The target was acylphosphatase from Vibrio.

Target sequence: MMPKGMKFKICGKVQGVGFRYHTAYFALSIGLTGYAKNLVEGDVEVVAFGTDTQLVQMAEFLVKGPRGSRVDGVVKEEIVDTAKRYNGFNIL

Starting nanobody, numbered sequentially along the chain: QVQLQESGGGLVMTGGSLRLSCAVSGRTFSTYNFAWFRQAPGKEREFVSGMESDGSITYSADSVKDRFTISRDKTKNTVYLQMNSLKPEDTAVYYCAAYRDTGLIFTNRAKFYDYWGQGTQVTVSS

Predicted complex (target, then binder):
Amino acid sequence: MMPKGMKFKICGKVQGVGFRYHTAYFALSIGLTGYAKNLVEGDVEVVAFGTDTQLVQMAEFLVKGPRGSRVDGVVKEEIVDTAKRYNGFNIL
Amino acid sequence: QVQLQESGGGLVMTGGSLRLSCAVSGRTFSTYNFAWFRQAPGKEREFVSGMESDGSITYSADSVKDRFTISRDKTKNTVYLQMNSLKPEDTAVYYCAAYRDTGLIFTNRAKFYDYWGQGTQVTVSS
Repeated sequence: MMPKGMKFKICGKVQGVGFRYHTAYFALSIGLTGYAKNLVEGDVEVVAFGTDTQLVQMAEFLVKGPRGSRVDGVVKEEIVDTAKRYNGFNIL
Repeated sequence: QVQLQESGGGLVMTGGSLRLSCAVSGRTFSTYNFAWFRQAPGKEREFVSGMESDGSITYSADSVKDRFTISRDKTKNTVYLQMNSLKPEDTAVYYCAAYRDTGLIFTNRAKFYDYWGQGTQVTVSS
């Protein structure tokens, strides 16, 4: 069975505070692949592929936010089957 | 549609504990995200603690993080706020609030909460 994909959009004080670095480090530590990307409007987009358990762990991490950030909201959307996959977890 | 009624407020000494209850009525308890907000006189309503609809994710504002815990009892259709180590600056009217979970799994912004209780007063004395 293929890994499940999830897209998150995080708003708050999440750019310029190490958010993407800490998120990528956490994702790699639990075995997720994907990316964390700064969006023009100031939000961060996180795309992650993994097991249901790993994706719940990612959601919990994002809602709490790493040290130095302030998370004001998180939107979650399941990724409908796509051919694009990632090796490792990238910062974009 | 959901209706919310808070209870459990009162006067408590600094360092004391209090548990607030939010009775939830309506068709579907489990499809809503819940939160507690508070409002001190002359101040804006501020986020205190929140819970995702399935209960798997909770979190609290930094000012109360290690002292307040949100929880729920699905059999009683009730959301709780356990408040420990209370301080005078916790004095406020506490509100239970909810919005339907359609993908926004967390927000600390009051404008996204569609349903509100009438509030319960908590007063912490020195």

All structures and binding outcomes here were computed predictions, and none was measured in an experiment.

## Trial 1: T58->L + F106->Y

Predicted affinity for the T58->L + F106->Y variant went up. The binder's F106, in CDR3, had packed against the target's helix residue V63 and strand residues V71, D72, G73 and V74, with a backbone hydrogen bond to V74. Tyrosine preserved all of this, while position 58, in CDR2, made no lasting contact as either residue. The contacts did not explain the gain, and neither mutation could be credited alone. Both entered the baseline.

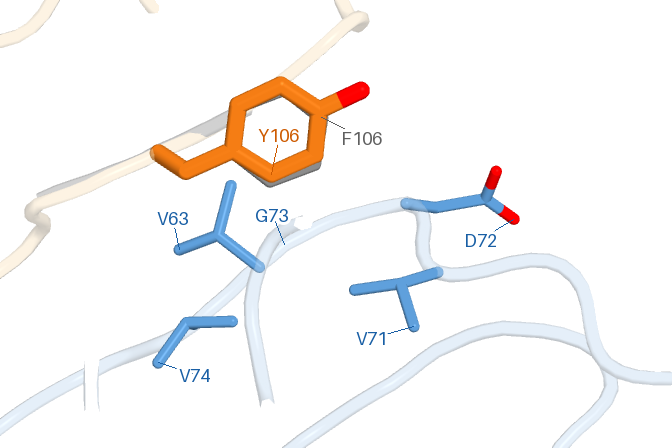
F106->Y beside the target's V63 and V71 to V74, with the old side chain gray, the new one orange and target residues blue. Only one of the repeated predictions is pictured each time, with dashes for its possible hydrogen bonds; only those that persist from model to model count as bonds in the text.

## Trial 2: Y106->F + N108->R

Relative to the baseline, Y106->F + N108->R made the nanobody a much poorer predicted binder. Its CDR3 residue N108 had packed on the target's D72 and hydrogen-bonded to it through backbone and side chain. The variant had no reliable placement. Since phenylalanine had served at 106 in the starting design, arginine was the likelier cause, despite a charge complementary to D72. The pair was dropped.

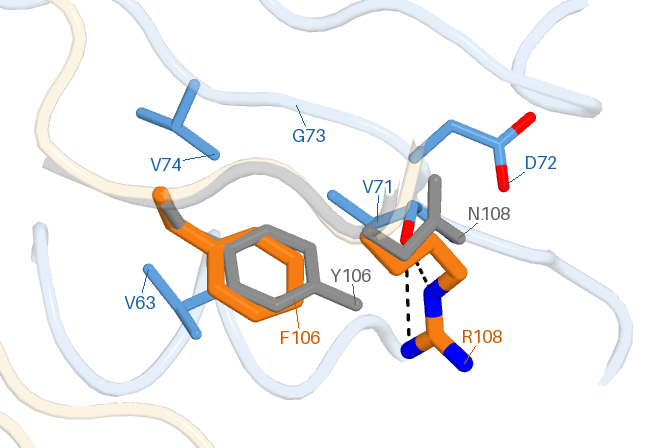
Y106->F + N108->R with the target's V63 and V71 to V74.

## Trial 3: L58->T + N108->I

Computed affinity after L58->T + N108->I was sharply reduced. The binder's position 58 again made no steady contact. Its I108 still packed on the target's D72, but the hydrogen bonds were gone, and new packing of the binder's L104 on the target's V75 did not compensate. A hydrocarbon side chain probably suited the carboxylate poorly, although the reversion at 58 may have contributed. Neither mutation was kept.

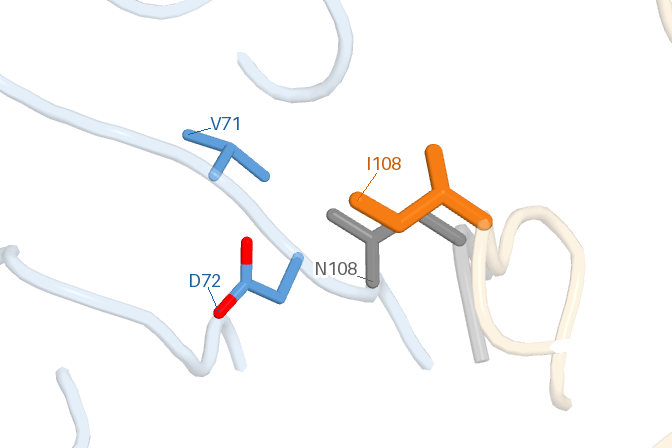
N108->I beside the target's V71 and D72.

## Trial 4: N108->S

In predicted binding, N108->S left the nanobody far inferior to the baseline, with no dependable position on the target. Serine can donate a hydrogen bond, but it is shorter than asparagine. Together with the arginine and isoleucine variants, this suggested that the target's D72 called for a donor of particular reach and geometry. N108 stayed.

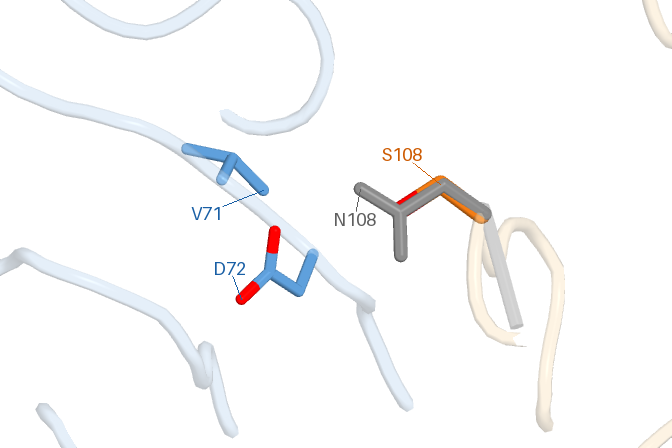
N108->S beside the target's V71 and D72.

## Trial 5: I105->P

Introducing I105->P into the binder greatly lowered its modelled affinity. In CDR3, I105 had packed on the target's V63, V74 and K76 and formed a backbone hydrogen bond with V74. The variant could not be placed with confidence. Proline lacks an amide hydrogen, constrains the backbone and offers less side chain, so it plausibly disturbed both strand pairing and packing. It was discarded.

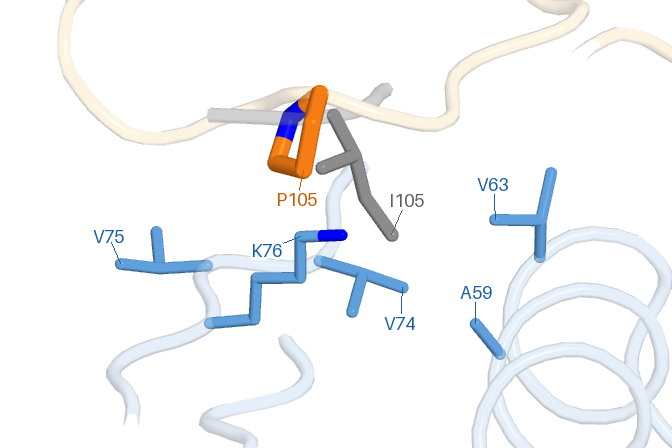
I105->P with the target's A59, V63 and V74 to K76.

## Trial 6: Y59->D + I105->K

Y59->D + I105->K seemed, in the prediction, to diminish affinity severely, and no clear binding mode emerged. The binder's Y59, in CDR2, and I105 had both rested on the target's V63. The mutations brought charges to this nonpolar surface, and the lysine may also have been repelled by the target's K76. Their effects could not be separated, and the baseline stood.

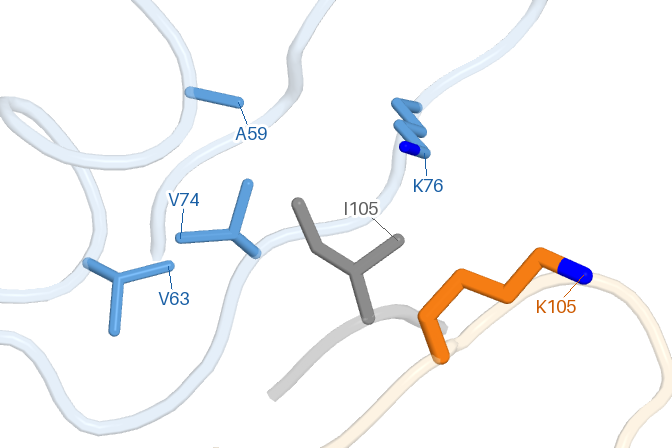
I105->K with the target's A59, V63, V74 and K76.

## Trial 7: Y106->G

Predicted affinity for the Y106->G variant fell steeply, and its position on the target became uncertain. Glycine removed the ring that had spanned the target's V63 and V71 to V74. It could in principle still hydrogen-bond to V74, so backbone pairing alone was apparently insufficient. Tyrosine was retained.

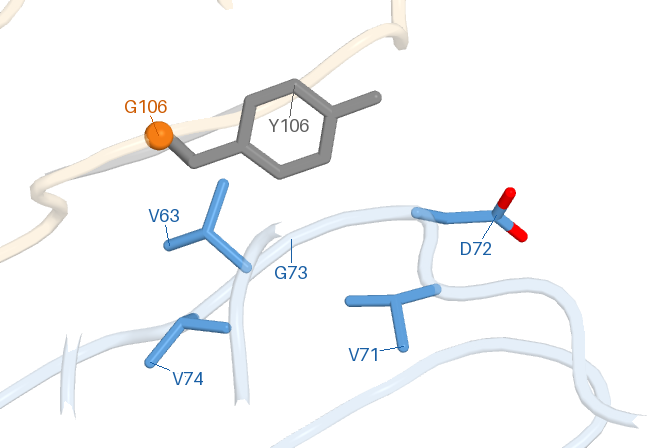
Y106->G with the target's V63 and V71 to V74.

## Trial 8: Y106->V

Against the baseline, Y106->V gave a far weaker predicted binder, with no settled pose. Valine is hydrophobic and favors strands, but it is short and branched. The target's G73, having no side chain, presumably left room for a broad, flat ring that valine could not replace. The mutation was set aside.

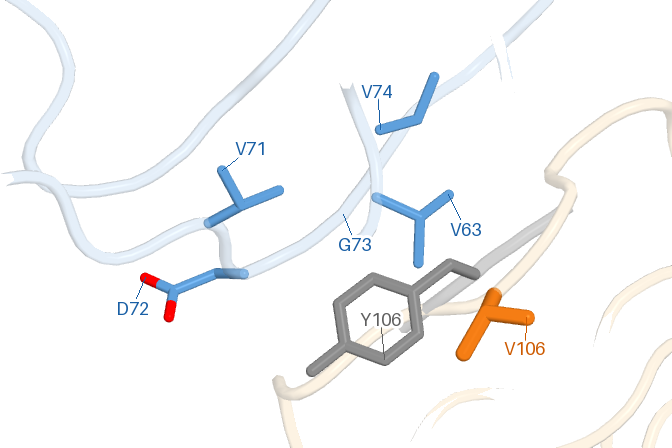
Y106->V with the target's V63 and V71 to V74.

## Trial 9: L58->T + Y106->L

Expected affinity after L58->T + Y106->L was greatly reduced, and the complex could not be modelled reliably. The binder's L58 had made no stable contact, so the loss of the ring lying over the target's V63 and G73 was the more probable cause. Even a larger aliphatic residue seemed a poor substitute, though leucine was not tested alone. The baseline was unchanged.

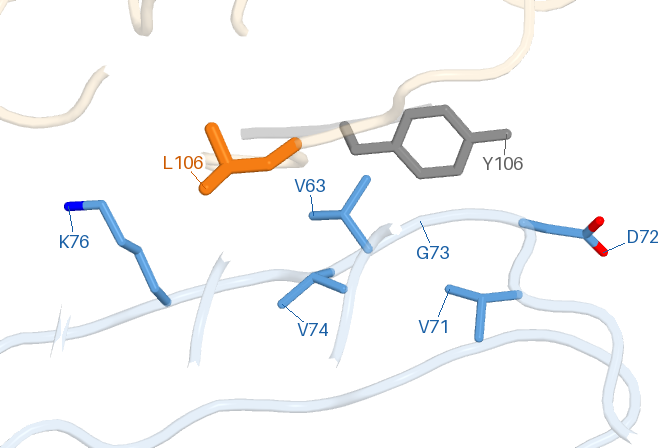
Y106->L with the target's V63, V71 to V74 and K76.

## Trial 10: Y106->D

For binding the target, Y106->D was predicted to be far inferior to the baseline, and no convincing pose was found. Aspartate gave up the aromatic surface and would have put a negative charge among the target's valines and near its D72. Desolvation and repulsion may have compounded the lost packing. It was not adopted.

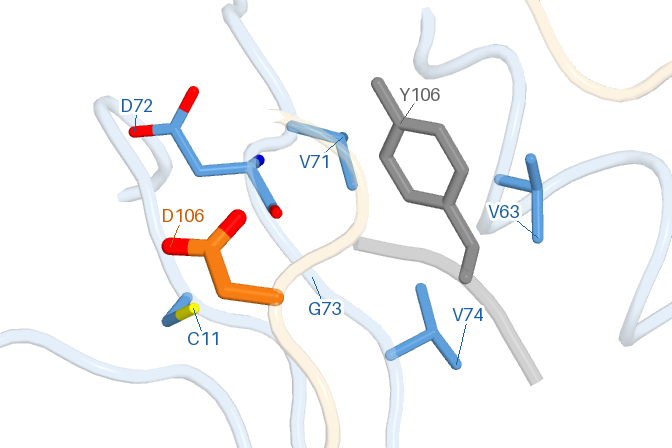
Y106->D, laid onto the earlier design's pose, with the target's C11, V63 and V71 to V74.

## Trial 11: I57->K + T107->R

Introducing I57->K + T107->R lowered predicted affinity drastically and left the binder without a well-defined placement. Its I57, in CDR2, had packed on A59, E60 and V63 of the target's helix, while its T107, in CDR3, had only grazed D72 and G73. Nearby acidic residues evidently did not rescue the added positive charges. Lost helix packing or crowding by arginine could have been responsible, and both mutations were dropped.

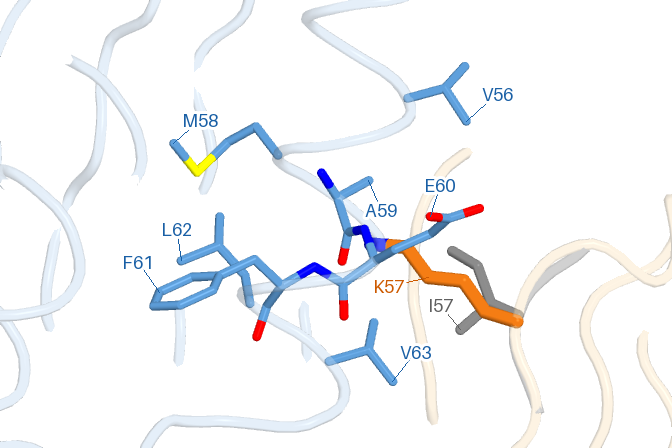
I57->K, laid onto the earlier design's pose, with target residues including A59, E60 and V63.

## Trial 12: L104->N

L104->N appeared to diminish modelled affinity greatly, with no trustworthy pose remaining. The binder's L104 had only brushed the target's V74 and V75, so its contacts hardly accounted for so large a loss. Leucine may have helped shape CDR3 or shielded the neighboring backbone hydrogen bonds from water. It stayed in the baseline.

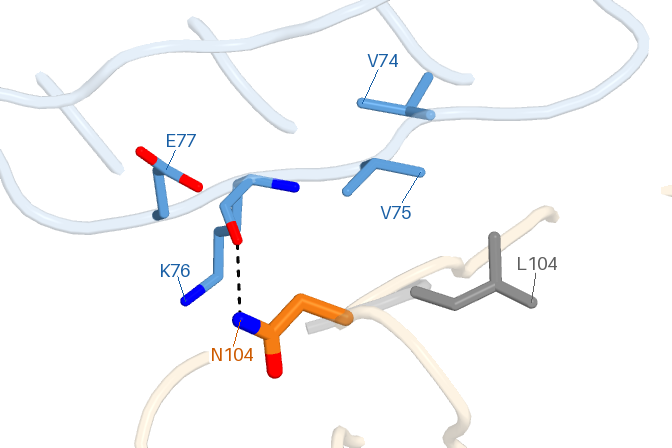
L104->N beside the target's V74 to E77.

## Trial 13: E52->N

Predicted affinity for the E52->N variant rose. Neither glutamate nor asparagine at this CDR2 position made a persistent contact with the target, so the contacts offered no explanation. Removing a negative charge may have acted indirectly, through loop conformation or longer-range electrostatics. N52 joined L58 and Y106 in the baseline.

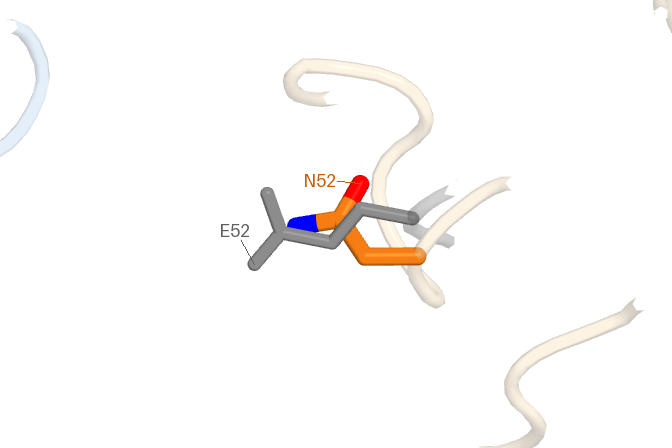
E52->N, with no target residue close enough to be drawn.

## Trial 14: Y59->Q

Relative to the baseline, Y59->Q made the nanobody a better predicted binder. Its Y59 had simply packed on the target's V63. Glutamine kept that packing and added a hydrogen bond to the backbone of V63, which plausibly outweighed the loss of packing between the binder's Y106 and the target's V74. A neutral amide can donate to a backbone carbonyl, as the aspartate tried earlier could not. Q59 was carried forward.

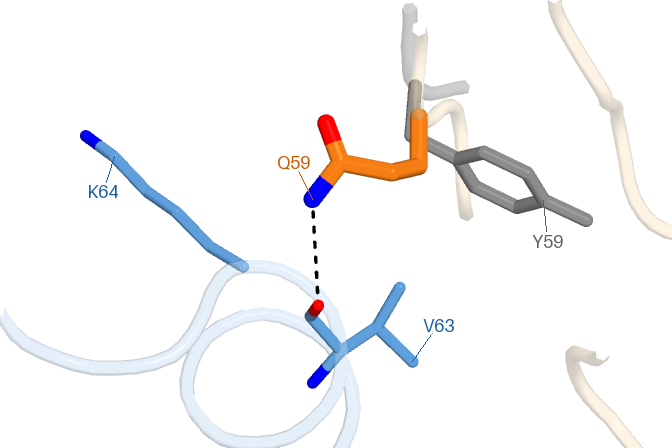
Y59->Q beside the target's V63 and K64.

## Trial 15: Y106->K

Computed affinity after Y106->K was much reduced, and the binder lost its defined pose. Tyrosine had still covered the target's V63, V71, D72 and G73 and paired with the backbone of V74. Lysine offered length and a charge opposite to D72, but, like the other non-aromatic replacements, it lacked the flat face this surface appeared to need. Y106 remained.

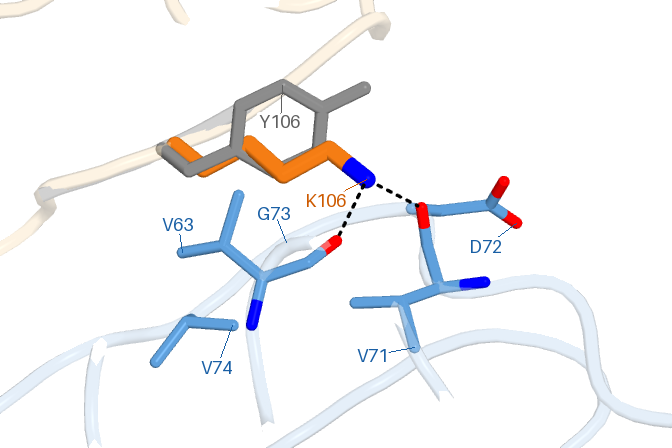
Y106->K with the target's V63 and V71 to V74.

## Trial 16: I105->M + Y106->I

In predicted binding, I105->M + Y106->I fell far below the baseline, with no secure placement on the target. The binder's I105 had packed on the target's V74 and K76, and Y106 had covered the surface around G73. Both replacements were hydrophobic, but they changed the shape of the residues paired with V74. Earlier results made loss of the ring a sufficient explanation, leaving methionine's effect unknown. Neither was kept.

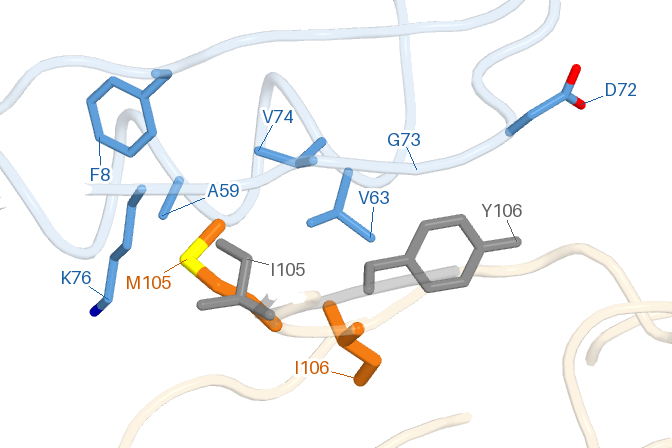
I105->M + Y106->I with target residues including V63, D72 to V74 and K76.

## What the target wanted

The best design came from trial 14 and carried E52->N + T58->L + Y59->Q + F106->Y. It was predicted to bind far better than the starting nanobody, with a confidently modelled interface.

Final sequence: QVQLQESGGGLVMTGGSLRLSCAVSGRTFSTYNFAWFRQAPGKEREFVSGMNSDGSILQSADSVKDRFTISRDKTKNTVYLQMNSLKPEDTAVYYCAAYRDTGLIYTNRAKFYDYWGQGTQVTVSS

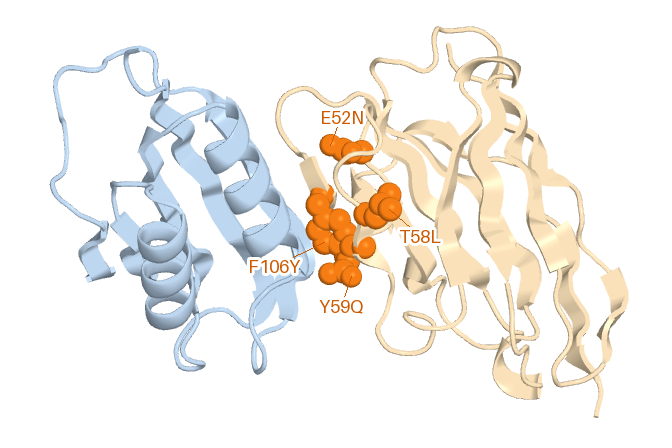
The whole final complex, with the target pale blue, the binder pale orange and side chains that differ from the start shown as orange spheres.

The predictions favored a CDR3 that paired with the target's strand, backbone to backbone: the binder's G103 with K76, I105 and Y106 with V74, and N108 with D72. They favored an aromatic ring at binder position 106, over the target's V63 and V71 to G73, preceded by nonpolar L104 and I105. The target's D72 was the polar anchor, engaging the binder's N108 side chain, forming a salt bridge with R109 and hydrogen-bonding through its backbone to T107.

In CDR2, the predictions favored keeping I57 against the target's A59 and V63, and using glutamine at 59 to combine packing on V63 with a hydrogen bond to its backbone. The binder's N52 also helped without direct contact, while the contribution of L58 remained unresolved.

The predictions argued against non-aromatic residues at binder position 106, proline at 105, asparagine at 104 and replacement of N108. Variants that put charges into the nonpolar contacts also fared badly, even when an opposite charge lay nearby on the target.